A binder at this site on ImmR, an HTH-type transcriptional regulator from Andreesenia angusta, has to deal with mixed chemistry. Its helices present leucine, methionine and phenylalanine side chains that are best shielded from water, yet glutamates and polar loops lie close by, and covering those without supplying hydrogen-bond partners carries a cost. The binder here is a 114-residue nanobody.

Target sequence: MDIAKRLKEARELKGATQTQVSKDTGINNKTLSGYERKISEPDLETLNTLANYYGVTTDYLLCRTDDPNGEEEIVTIAAHHDGEEFTEEEKKMIEDFKDMVRKMKQKKGQ

Starting nanobody: QVQLVETGGGLVQPGGSLRLSCTASGFTFSIYTMTWYRQAPGKQRELVAVIDSSGSVTNYTDSVRGRFTISRDNTKNMVYLQMNSLKPEDTAVYYCNVGTGSSWGQGTQVTVSS

Here is the predicted structure of the unmutated complex.
């Protein structure tokens, strides 16, 4: 796994085309394609922009961890589904899940 | 290409059971939270169950808690939903998804009818 593969995976999981990422971030479409094909590497500012856009950490994109969210196990399931807000019950279920994951990680870290 | 393929749906009587399967490809399955959703006719897609990357932590909506069990097999890139004590209200198309993803499969129809 390398940065190029991680960038492509993160984009595809977000469901975005390279053109859409270009529109939303200002990164040239051909430049983005070059990053994903391992022709060139993004600088730090560009990497941070893409990480924020994809909802992942820079550590994940740099292959320093296999955890796309750092300390939070959950990769953004709190994003809207089908353009709709989660119900209050769904939000509570998600928050309780995140808390359980954090507690599980704390126990293993000890 | 992220792909999610749901199987295992069918027609069952109230009180019956089904086991849904989701085959995932095109991403590093073992590091992502996986989720089951469902959508009944005329309703919005709703969250059903969630499982962390290790398979150790789960949660459920109240309407299915105690009846449904989410599990995963990271060696096969599969996530499962065991559905017991099925009710007519569980009738829906069921979808799996990866936590950050907006790619959806075709889903699998579950119909609970007497």

All structures and changes in binding are computed predictions, unconfirmed by measurement. Numbering runs sequentially along each chain rather than following an antibody scheme.

In the starting model, CDR1 residues F27, T28, I31 and Y32 meet a target patch made of E9, L13, Y60 and D66. Framework L47 and CDR2 residues V50, V57 and N59 lie along the target helix running from E90 to M104. In CDR3, T100 rests on target T76, while S102 hydrogen-bonds to the backbone of target L13 and K14. Each trial modifies the running best, initially this design, and is compared with it.

Trial 1, V57S/S102G, is predicted to be deleterious. Binder V57 had nestled among target F97, M100, V101 and M104, a greasy surface that serine probably suits poorly, and glycine removes the hydroxyl that binder S102 offered to target K14. The variant cannot be placed reliably on the target, so its contacts are unknown and either substitution could be responsible.

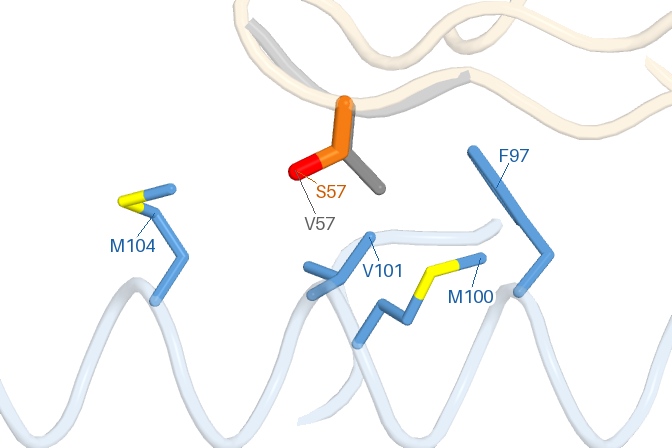
V57S, with the variant laid onto the earlier pose, showing the old side chain in gray, the new in orange, and target F97, M100, V101 and M104 in blue. Only one of the repeated predictions is pictured each time, with dashes for its possible hydrogen bonds; the description keeps to bonds found in a majority of the models.

Trial 2, I31L/T33D/T100F, is superior by the score and becomes the running best. The pose shifts. Binder residue 31 leaves target Y60 and D66 for P68, the backbones of L31 and D33 hydrogen-bond to target N69, and Y32 loses its bond to target Y60. Where T100 met target T76, F100 reaches target I94 and F97. Burying a phenyl ring against that hydrophobic helix is a plausible gain, though the three substitutions share the credit.

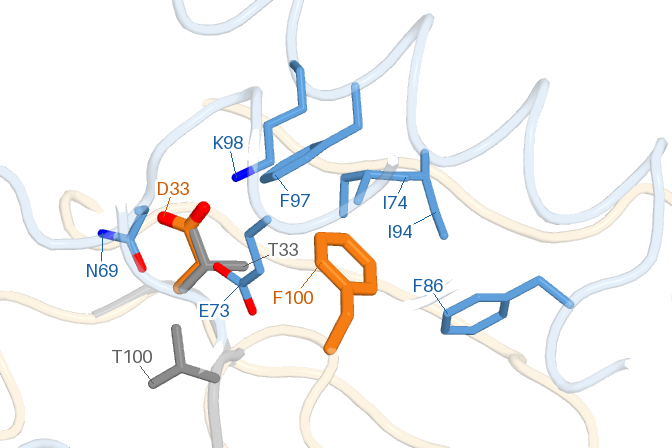
T100F and T33D, with the old binder laid onto the new pose, near target N69, F86, I94 and F97.

In trial 3, D33T/V57Y is predicted to be strongly deleterious. Binder D33 had contacted target N69 and F97, but no dependable pose emerges for the variant. Tyrosine may be too bulky for the place valine occupied on the target helix, although the return to threonine at 33 could also matter.

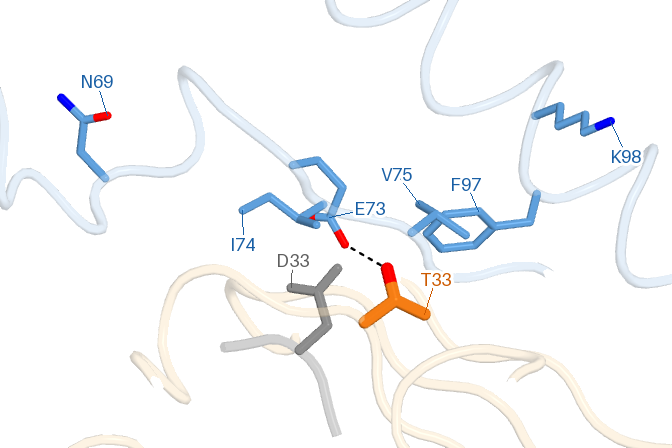
D33T beside target N69, E73, V75 and F97.

Trial 4 combines Y32G/I51S and is inferior by the score. Binder Y32 had hydrogen-bonded to target E9 and lain against L13 and P68, whereas glycine holds no lasting contact. Binder residue 51, in CDR2, only grazes target F97 in either form, which makes the missing ring the likelier cause.

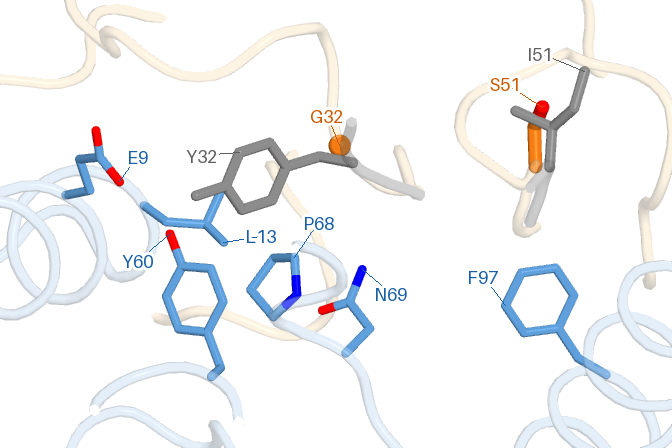
Y32G and I51S with target E9, L13, Y60, P68 and F97.

Y32G alone, in trial 5, is also predicted to be deleterious, so removing the ring suffices. Beyond the tyrosine's own contacts, binder V2 and F27 lose their hold on target L13, and L31 loses its backbone bond to target N69. The side chain appears to support the packing of its neighbours.

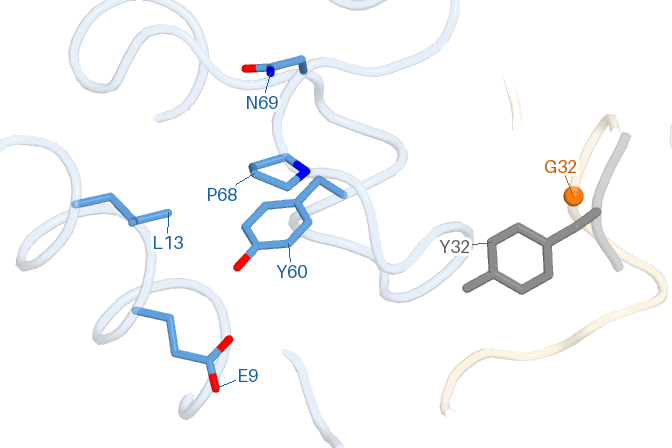
Y32G facing target E9, L13, Y60, P68 and N69.

Trial 6, S56Q in CDR2, is predicted to be neutral and is not carried forward. The serine merely brushes target K108, while the longer glutamine lies against target M104. Framework contacts also appear, including a salt bridge from binder R45 to target D82, but these additions bring no clear predicted advantage.

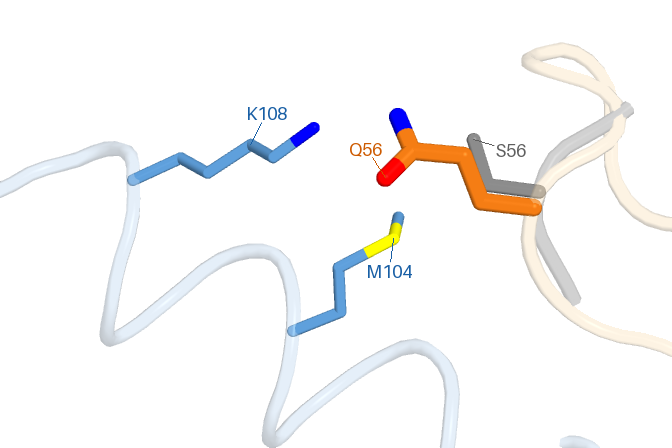
S56Q next to target M104 and K108.

With Y32L, trial 7 is inferior by the score. Leucine keeps the contact with target P68 but gives up E9 and L13, and binder L31 slips off target P68. Hydrophobicity alone seems insufficient here, perhaps because a short, branched side chain cannot span the patch as a flat ring does.

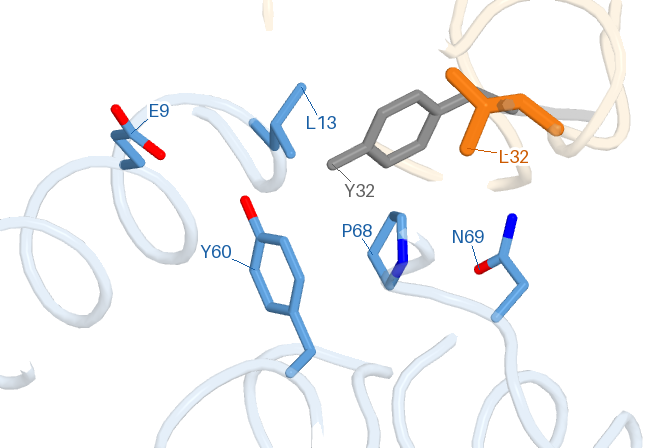
Y32L among target E9, L13, Y60 and P68.

Trial 8, L31H/D33Y, is predicted to be beneficial, and both substitutions are kept. Binder residue 31 trades target P68 and N69 for Y60 and D66, where histidine can both pack and hydrogen-bond to Y60. Binder Y32 regains its own bond to that tyrosine. Y33 still contacts target N69 and F97, without the earlier backbone bond, but a ring now replaces a carboxylate beside the phenylalanine. Either change could account for the gain.

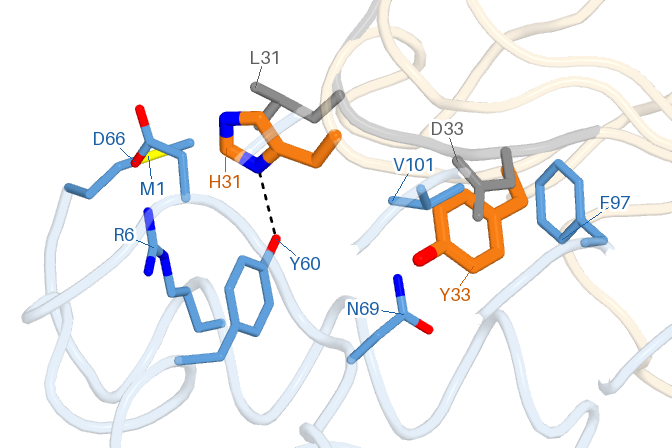
L31H and D33Y with target Y60, D66, N69, F97 and V101.

T28S/V50M, in trial 9, is inferior by the score. Binder S28 preserves the hydrogen bonds to target E9, and M50 adds target I94 to valine's contacts with M93 and F97. Despite some further gains, binder F100 loses target F97 and Y33 loses target N69. The longer methionine may crowd its neighbours, though its effect is not isolated.

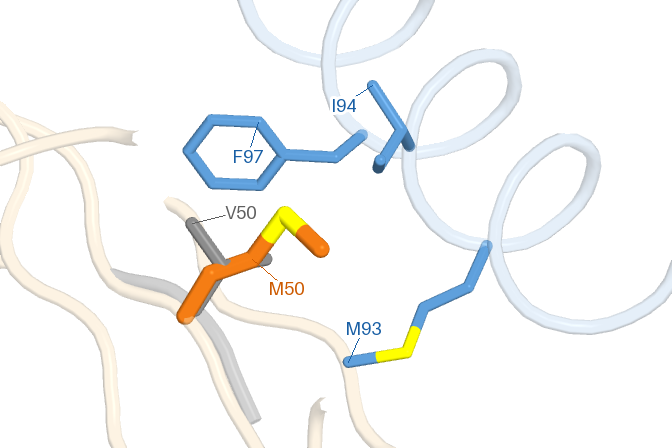
V50M against target M93, I94 and F97.

For trial 10, S56D/F100L, the predicted effect is deleterious. Binder residue 56, previously without a stable partner, forms a salt bridge with target K108. Meanwhile L100 settles on target I77 instead of I94 and F97. A peripheral ion pair, competing with water, may be poor compensation for lost aromatic packing.

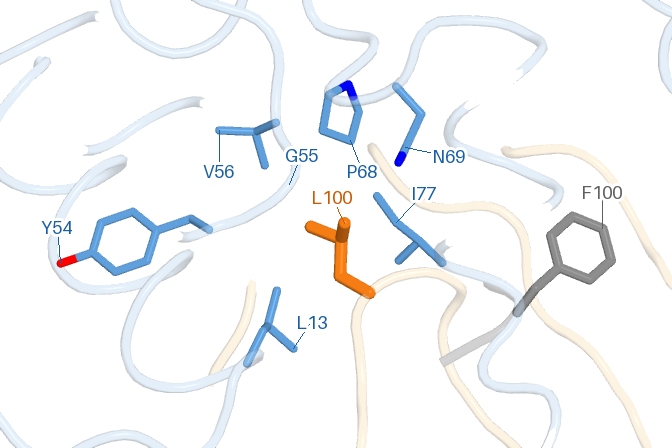
F100L, with the old binder laid onto the new pose, near target L13, V56, P68 and I77.

Trial 11, Y33V/T58Y, is far inferior by the score. Binder V33 retains target F97 and exchanges N69 for V75, while residue 58 skims target F97 and M100 before and after. The changes spread through CDR1, with H31 parting from target Y60 and F27 from target L13. The tyrosine at 33 may help seat that loop, but an indirect effect of T58Y cannot be excluded.

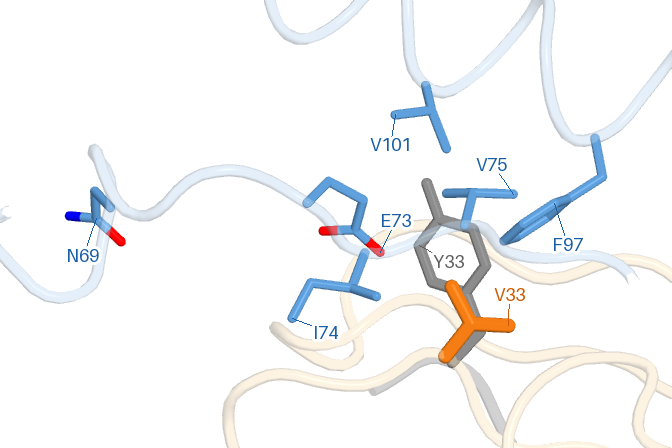
Y33V near target N69, V75, F97 and V101.

In trial 12, G26Q/Y33H/S102E is predicted to be deleterious. Binder residue 26 remains at the fringe of target E12, and residue 102, previously unengaged, makes only glancing contact with target H80 and H81. H33 keeps target F97 but loses N69. The smaller, more polar ring may fit less well, though such modest differences do not settle the cause.

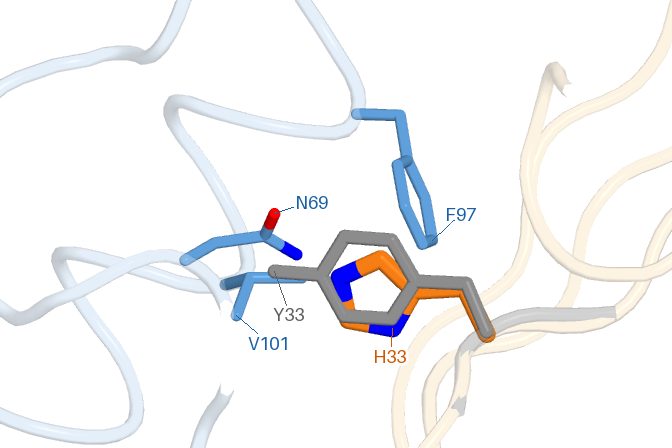
Y33H beside target N69, F97 and V101.

Trial 13 makes H31N/F100L and comes out inferior by the score. Binder N31 stays on target D66 but lacks histidine's packing and hydrogen bond with target Y60. L100 meets target F86 and I94, leaving F97. Each substitution removes a ring along with its contact to a target aromatic, so both may contribute.

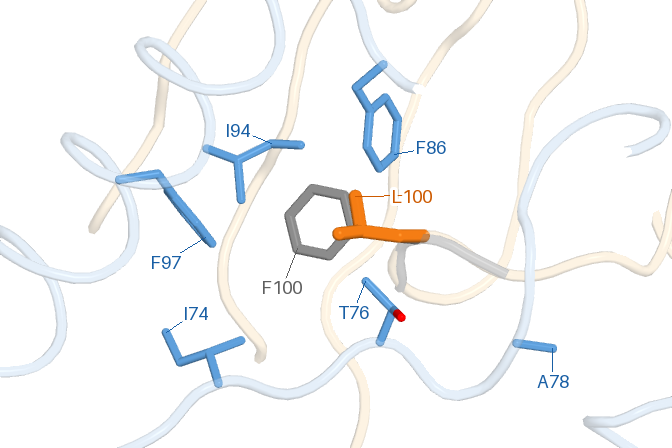
F100L among target I74, A78, F86, I94 and F97.

F27L/S54G/F100L, trial 14, is predicted to be deleterious. Binder F27 had covered target E9 and L13, whereas leucine scarcely reaches the latter. Binder residue 54 has no persistent contact either way. L100 touches target I74, A78, F86 and I94 but again misses F97. These results cast suspicion on F100L, although it has always come with other substitutions.

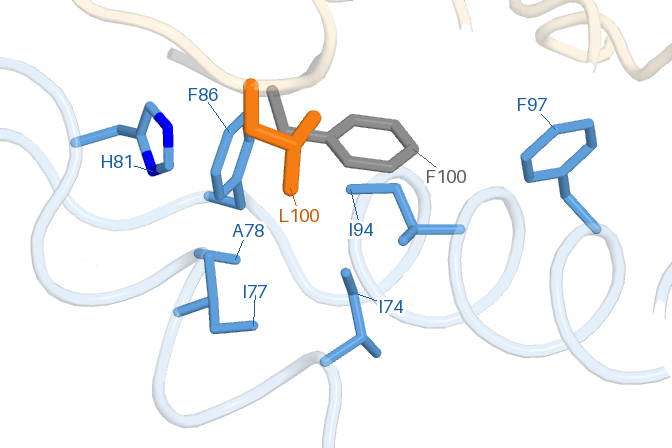
F100L with target I74, A78, H81, F86, I94 and F97.

Trial 15, Y32F, is superior by the score and is carried forward. Removing the hydroxyl sacrifices hydrogen bonds to target E9 and Y60, yet the ring packs against both, as well as L13 and P68. Binder G101 and W104 also gain contacts with target H81. Taken with the glycine and leucine results, this suggests that the ring is what matters, and that the hydroxyl's bonds may not repay the cost of taking it out of water.

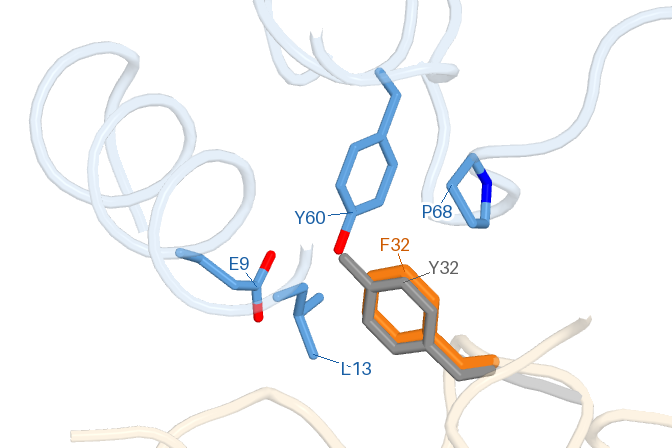
Y32F against target E9, L13, Y60 and P68.

Trial 16, F100M, is predicted to be strongly deleterious. Binder F100 had lain against target I77, I94 and F97, with a backbone bond to H81. Methionine instead contacts target L13, V56 and I77 in a shifted pose, and binder V2, F27 and H31 lose interactions with target E12, E9 and Y60, respectively. This single substitution suggests that the rigid ring anchors the whole binder in a way a flexible chain cannot.

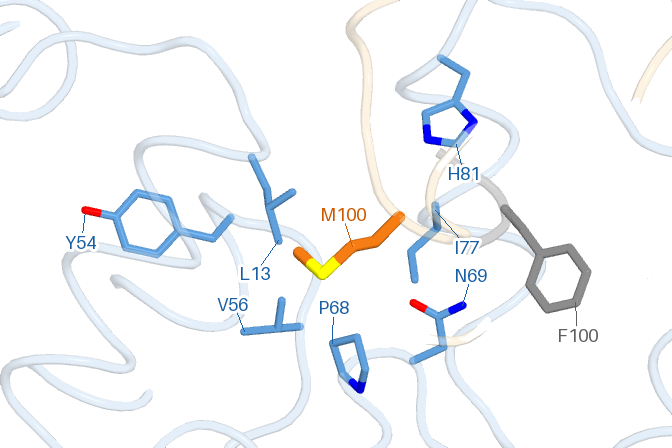
F100M, with the old binder laid onto the new pose, near target L13, V56, I77 and H81.

The best design overall is that of trial 15, which carries I31H/Y32F/T33Y/T100F relative to the start. It is far superior to the starting nanobody by the score, and its interface is predicted with moderate confidence.

Final nanobody: QVQLVETGGGLVQPGGSLRLSCTASGFTFSHFYMTWYRQAPGKQRELVAVIDSSGSVTNYTDSVRGRFTISRDNTKNMVYLQMNSLKPEDTAVYYCNVGFGSSWGQGTQVTVSS

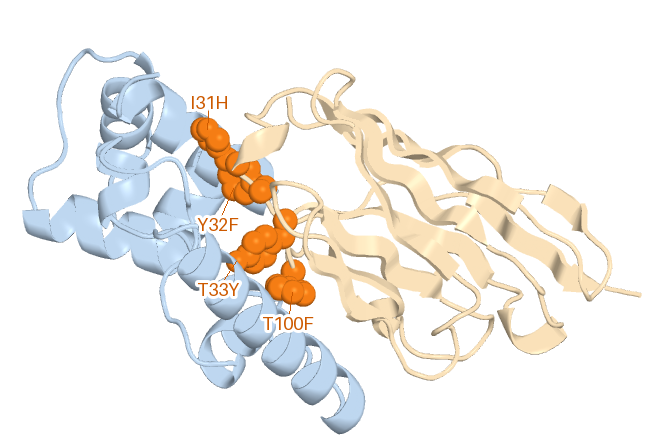
The whole final complex, with the target in pale blue, the binder in pale orange, and side chains that differ from the start as orange spheres.

Against this target, the predictions favor aromatic rings in CDR1 and CDR3. The clearest evidence is for phenylalanine at binder position 32, spanning target E9, L13, Y60 and P68, and at position 100, against target I77, I94 and F97. Support comes only from combined substitutions for histidine at 31, bonding to target Y60, tyrosine at 33, beside target N69 and F97, and phenylalanine at 27, over target L13. With the same caveat, compact valines at 50 and 57 seem to suit the target's hydrophobic helix. Binder L47 and N59 also contact that helix, though neither is varied, and T28 hydrogen-bonds to target E9.

The predictions disfavor replacing the rings at binder positions 32 and 100 with smaller or more flexible side chains, even hydrophobic ones. They give no support to resizing the valines or adding polar contacts at the rim. What they favor is close packing around target L13 and F97, and an individual hydrogen bond can be given up so long as that packing holds.